# A nanobody against a Bacteroidia nucleotidyl transferase domain

The starting design was a 122-residue nanobody, modelled on a patch of helix and loop in a polymerase nucleotidyl transferase domain-containing protein from Bacteroidia.

Target: MLKKEDYIRQLTACKQQLMQKFGLRSIRLFGSVARGDNHEGSDLDVCVETETPNPFLLMDLKEELENMFKHSVDIVRYRERMNPYLRQQIEKEGIYV

Starting nanobody: EVQLVESGGGLVQPGGSLTLSCAASGFSVGPNSFAWYRQAPGKKRELVAGINEPPDTFYMDSVKGRFTISRDNAKNSVYLQMNSLRAEDTAVYYCAAALRDPESPYGQKVYWGQGTLVTVSS

Numbering is sequential along each chain, with no antibody scheme. The target's helical Phe56 sat among binder residues Ala35, Tyr37, Leu47, Ala96, Ala98 and Val110. Around it, CDR2 met target Asn54, framework Tyr37 hydrogen-bonded to target Asp60, and CDR3 reached target Pro55, Met59 and Lys62.

All structures and binding outcomes here were computed, and none was measured. Each mutant carried one swap in the binder and was compared with the parent sequence, the best design up to that point.

## 1. Ala98→Val

Ala98 in CDR3 rested against target Phe56. Valine's predicted effect on binding: a large impairment. The mutant could not be placed reliably on the target, perhaps because the extra methyl groups took space the ring needed.

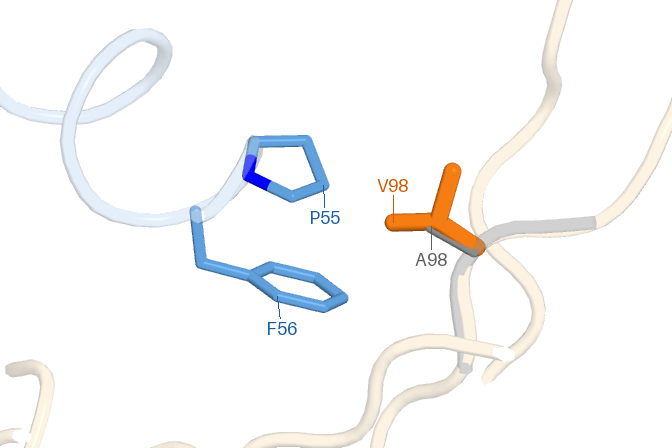
Ala98→Val laid onto the earlier pose near target Pro55 and Phe56, with the old side chain gray, the new one orange and target residues blue. Each close-up shows one of several predicted models, with close polar atoms joined by dashes; a bond that most other predictions lack is treated as absent in the text.

## 2. Phe34→Tyr

Phe34 in CDR1 only grazed target Asn54 and Phe56. Upon the swap to tyrosine, the complex was predicted to form more readily, and this mutant became the parent sequence.

Tyr34 still only brushed Phe56. Elsewhere, binder Ser104 gained a backbone hydrogen bond to target Arg79 and Val110 met target Pro55, while Leu47 left target Leu57. The benefit was probably indirect.

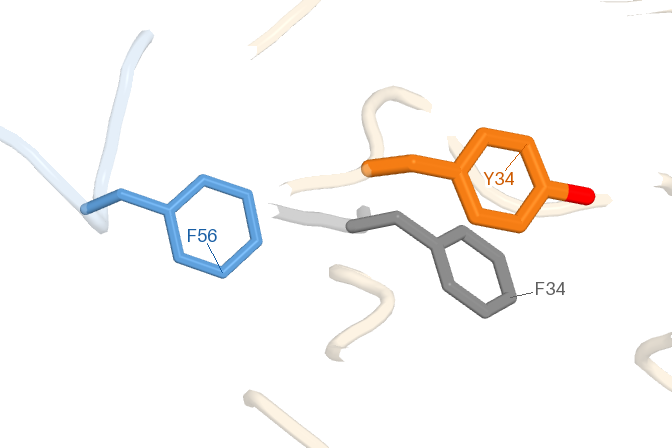
Phe34→Tyr beside target Phe56.

## 3. Gly107→Tyr

Gly107 in CDR3 lay just within reach of target Arg77 and Arg79. Here is what tyrosine did to this binder: it sharply lowered predicted affinity.

Tyr107 found no lasting partner, and binder Ser104 and Pro105 lost their backbone hydrogen bonds to Arg79 and Arg77, respectively. New contacts from binder Ser33 and Tyr37 did not compensate. The loop may have needed a shape that glycine adopts most easily.

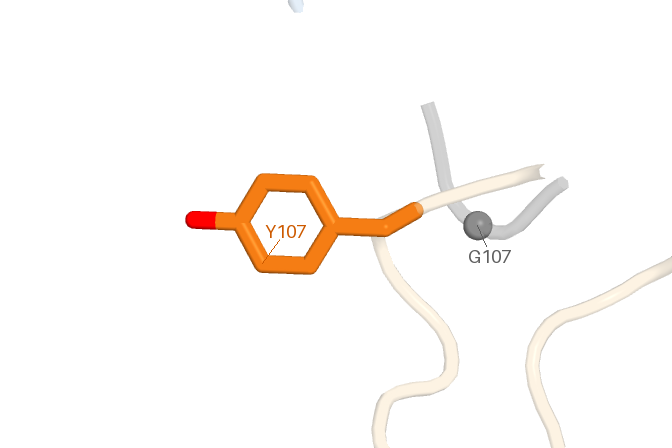
Gly107→Tyr, with the old binder laid onto the new pose.

## 4. Ala98→Lys

In the parent sequence, Ala98 touched target Pro55 and Phe56. Lysine's modelled effect: severe impairment. No dependable binding arrangement emerged, and a long, charged side chain probably could not fit this tight, nonpolar spot.

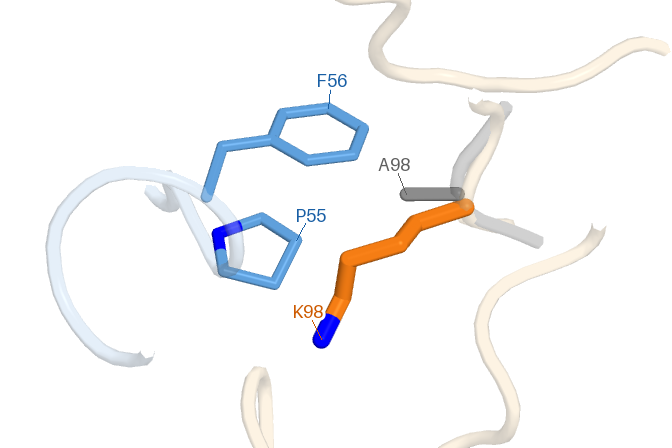
Ala98→Lys laid onto the earlier pose, with target Pro55 and Phe56.

## 5. Asn52→Thr

Binder Asn52 in CDR2 by now hydrogen-bonded to target Thr52 and the backbone of target Pro53. With threonine in its place, the modelled complex formed more readily, and the swap was carried forward.

The threonine settled against target Asn54, and binder Phe58 reached target Phe56, though Leu47 left target Asp60. A short, branched side chain may have fitted this target loop more snugly.

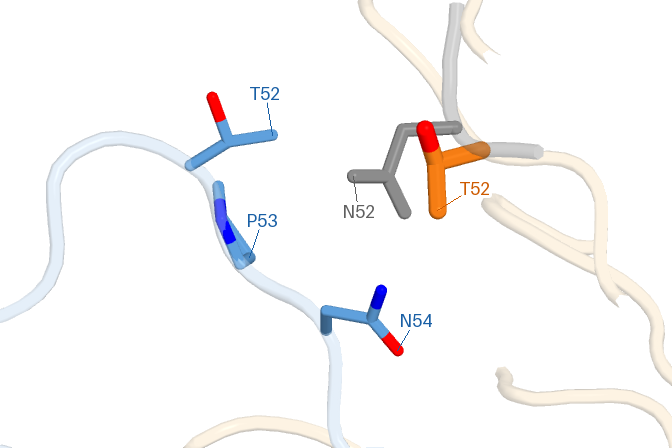
Asn52→Thr with target Thr52, Pro53 and Asn54.

## 6. Thr52→Ser

Binder Thr52 leaned on target Asn54. Swapping it for serine lowered predicted affinity. Serine only skimmed the target's Thr52. Because it keeps the hydroxyl but lacks the methyl group, that methyl likely supplied useful packing.

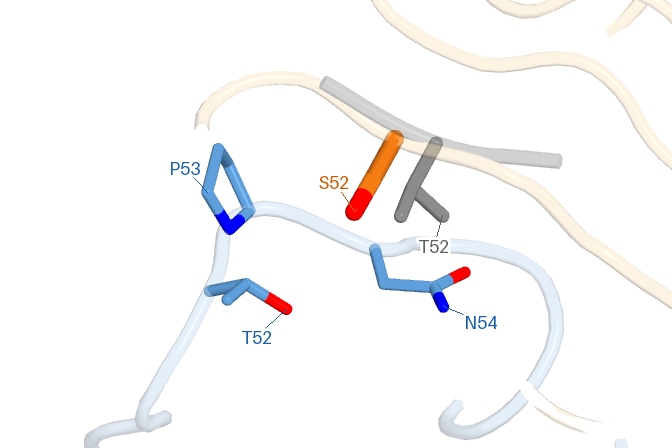
Thr52→Ser with target Thr52, Pro53 and Asn54.

## 7. Ala35→Arg

Ala35 in CDR1 lined the hollow holding target Phe56. Arginine's expected effect on binding: a major impairment. The nanobody's placement became uncertain, plausibly because arginine crowded the hollow and brought a charge into it.

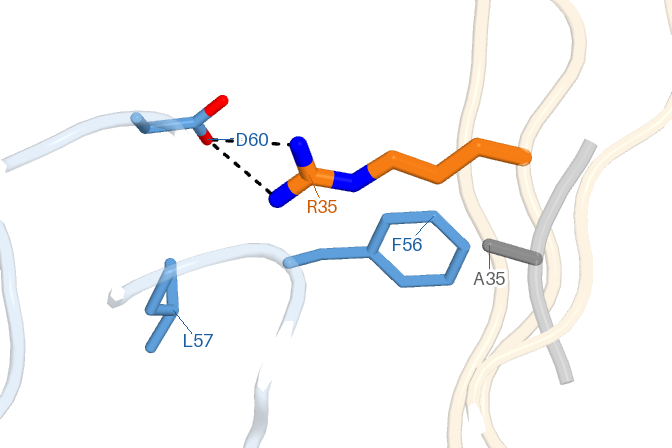
Ala35→Arg with target Phe56, Leu57 and Asp60.

## 8. Thr52→Gln

This swap replaced the binder threonine lying against target Asn54. With glutamine, the complex was predicted to form far less readily. Gln52 hydrogen-bonded to Asn54, but binder Phe58 parted from target Phe56. Compact fit seemed to matter more than the added bond.

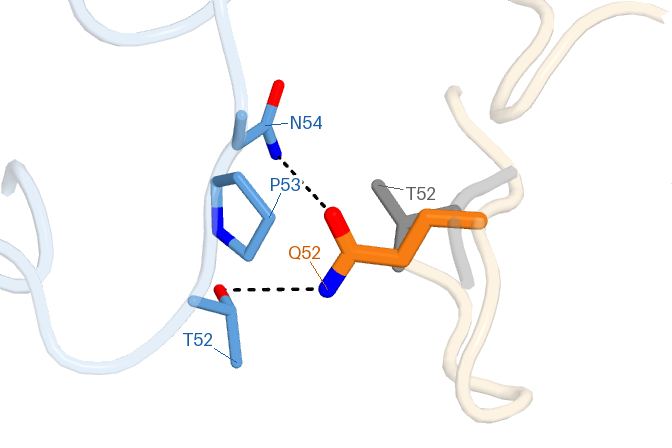
Thr52→Gln with target Thr52, Pro53 and Asn54.

## 9. Ala35→Thr

Ala35 presented its methyl group to target Phe56. Threonine greatly lowered this binder's computed affinity. It still touched Phe56, but binder Leu47 and Phe58 lost that ring, and binder Thr52 lost target Asn54. Even modest bulk apparently kept Phe56 from seating fully.

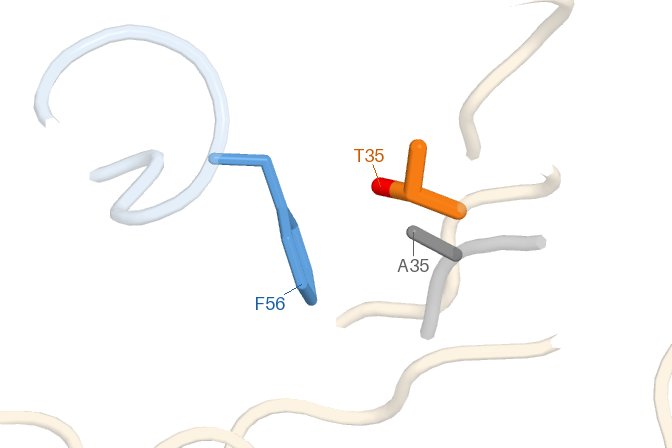
Ala35→Thr beside target Phe56.

## 10. Gly107→Asp

Gly107 had only glancing contact with target Arg77 and Arg79. Aspartate's predicted effect: a large impairment.

Asp107 made a salt bridge with Arg79, but the nanobody shifted. Its Ser33 and Tyr37 gained contacts on the target helix, while Pro102 and Ser104 lost backbone bonds to Arg79 and Pro105 left target Val76. The charge pair probably could not repay the disturbance to the loop.

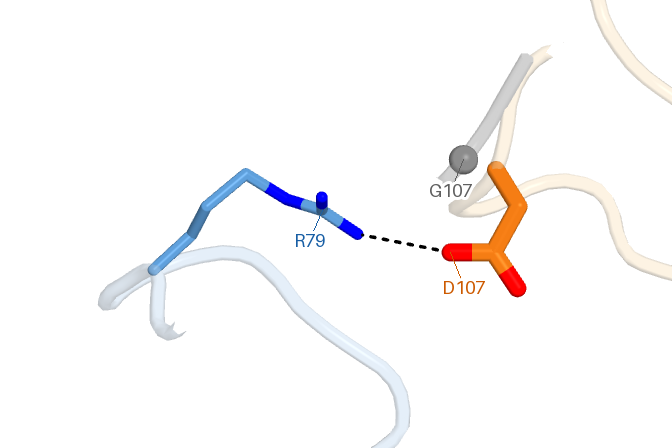
Gly107→Asp with target Arg79, the old binder laid onto the new pose.

## 11. Glu53→Asp

Glu53 in CDR2 grazed target Thr52. Upon shortening it to aspartate, the modelled complex formed about as readily, and the parent sequence kept Glu53. Asp53 had no persistent target contact, suggesting that length mattered little when the charge stayed.

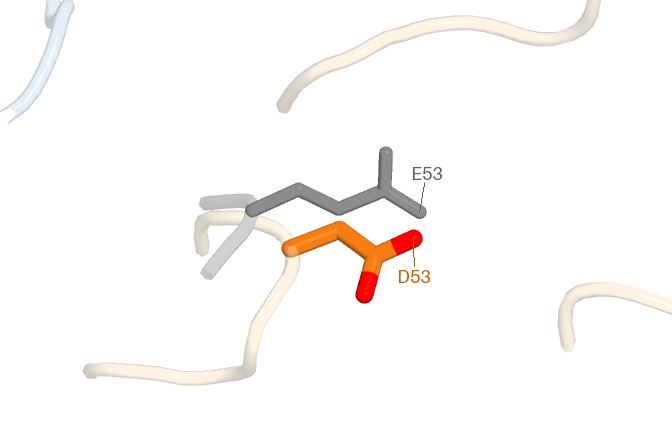
Close-up of Glu53→Asp.

## 12. Glu53→Arg

This swap reversed the charge of Glu53, at the fringe of target Thr52. It lowered predicted affinity steeply. Arg53 held no steady partner, and the contacts did not explain the drop, though longer-range electrostatics may have contributed.

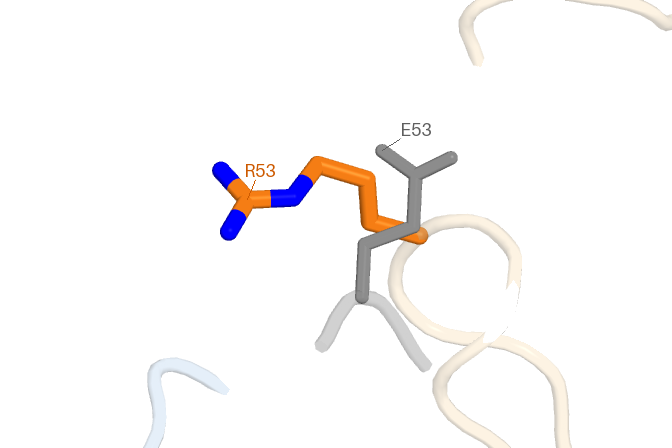
Close-up of Glu53→Arg.

## 13. Ser104→Gly

Ser104 in CDR3 hydrogen-bonded to target Arg79 through its backbone. Glycine's predicted effect on binding: an improvement, so the swap joined the parent sequence. The same bond remained, leaving the gain unexplained by contacts. Glycine may have let the loop turn with less strain.

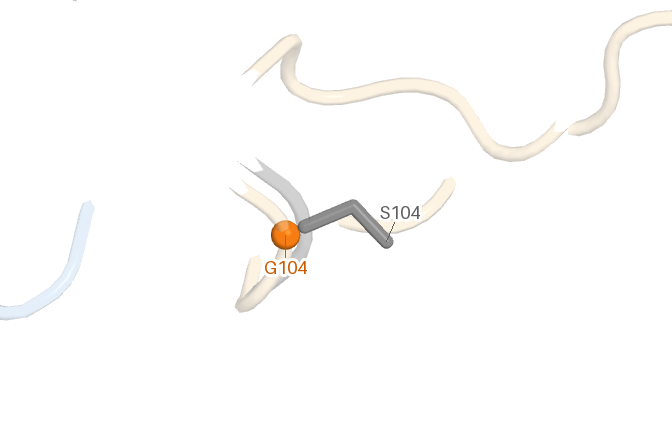
Close-up of Ser104→Gly.

## 14. Tyr34→Arg

Tyr34 lightly brushed target Phe56. Upon the swap to arginine, the complex was expected to form much less readily. Arg34 made the same marginal contact, so the interface offered no explanation. An aromatic ring here may have supported the nanobody's own loops.

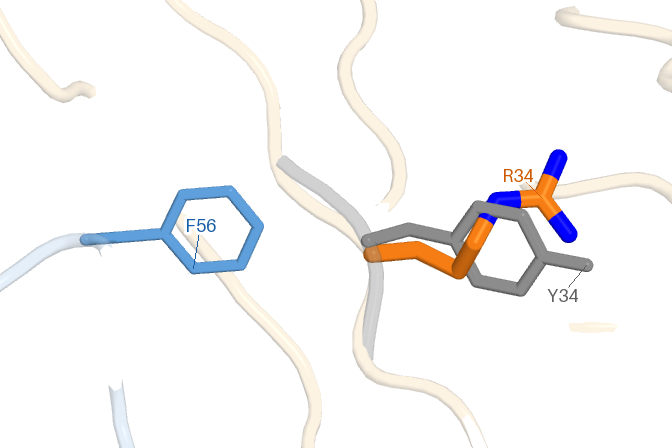
Tyr34→Arg beside target Phe56.

## 15. Gly104→Asn

The backbone of Gly104 held target Arg79. Here is what asparagine did: it greatly reduced modelled affinity.

Asn104 lost steady contact and the nanobody moved. Its Pro102 released Arg79 and Pro105 left target Val76 and Arg77, although Tyr37 gained helix contacts. The turn probably had trouble accommodating a side chain larger than serine.

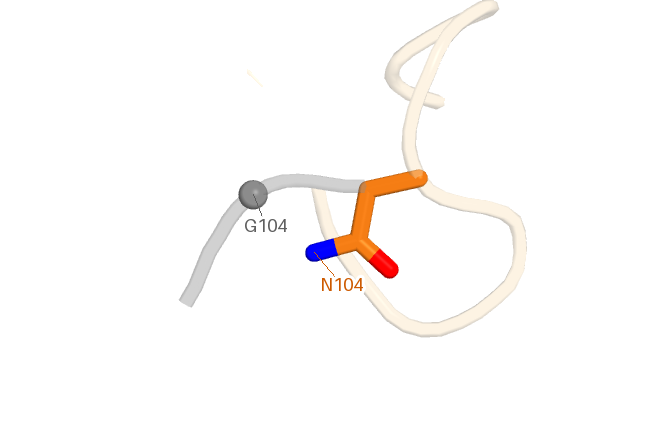
Gly104→Asn, with the old binder laid onto the new pose.

## 16. Gly107→Thr

Gly107 sat at the edge of target Arg77 and Arg79. Threonine's computed effect: severe impairment.

Thr107 only grazed target Ile75, and the nanobody shifted. Binder Ser33 and Tyr37 gained helix contacts, but Gly104 lost Arg79 and Pro105 lost target Val76 and Arg77. Aromatic, acidic and small polar replacements had all disrupted this loop's bonds, suggesting a need for glycine's backbone freedom.

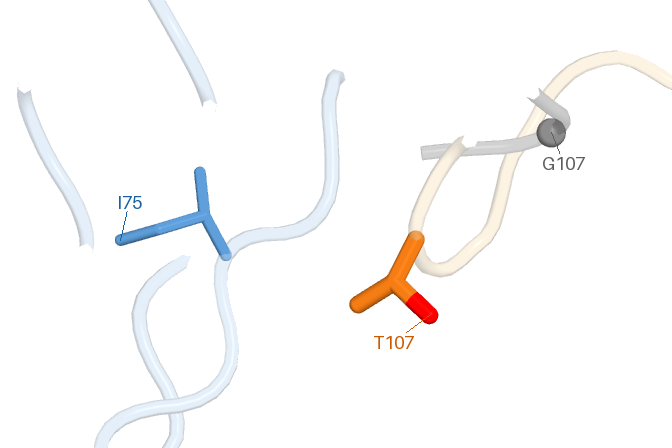
Gly107→Thr with target Ile75, the old binder laid onto the new pose.

## 17. Arg100→Ser

Arg100 in CDR3 had no lasting contact with the target. Serine left predicted affinity about unchanged and was not kept. Ser100 also went without a partner, which may explain the tolerance. Binder Leu47 met target Asp60 and Tyr106 met target Met59, with no clear benefit.

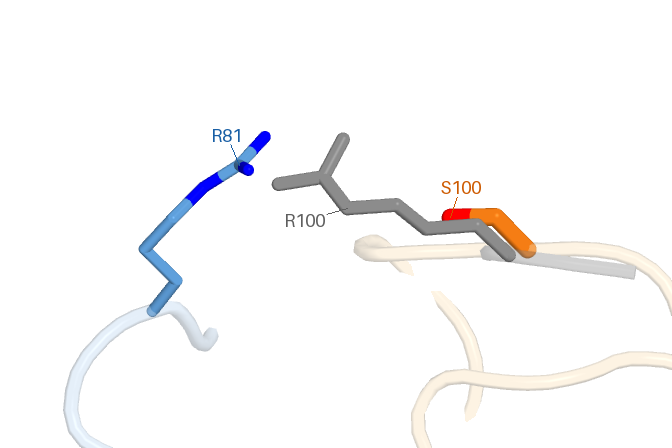
Arg100→Ser near target Arg81.

## The best design

The best design was mutant 13, carrying Phe34→Tyr + Asn52→Thr + Ser104→Gly. It was predicted to bind far better than the start, with a confidently modelled interface.

Final nanobody: EVQLVESGGGLVQPGGSLTLSCAASGFSVGPNSYAWYRQAPGKKRELVAGITEPPDTFYMDSVKGRFTISRDNAKNSVYLQMNSLRAEDTAVYYCAAALRDPEGPYGQKVYWGQGTLVTVSS

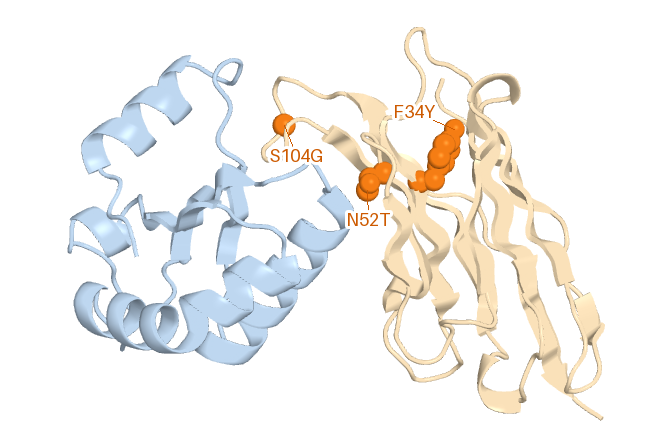
The whole final complex, with the target pale blue, the binder pale orange and side chains that differ from the start as orange spheres.

## What this target wanted from a binder

The predictions favored a nonpolar hollow for target Phe56, lined by binder Ala35, Tyr37, Leu47, Ala96, Ala98 and Val110, with alanine preferred at 35 and 98. Beside it, binder Thr52 and Phe58 covered target Asn54, and threonine did better than asparagine, serine or glutamine. Binder Val110 and Trp112 covered target Met59.

They also favored a CDR3 that held target Arg77 and Arg79 through the backbone of Pro102, Gly104, Pro105 and Tyr106. The Pro105 ring lay on target Val76, and Tyr106 on target Pro55, Leu58 and Ile75. Among the residues tried, glycine was best at binder positions 104 and 107, tyrosine at 34 and an acid at 53.

The swaps to avoid, by these predictions, added bulk at 35 or 98, replaced either of those glycines, or put arginine at 34 or 53. A new hydrogen bond or salt bridge did not pay when it came at the cost of packing or backbone bonds.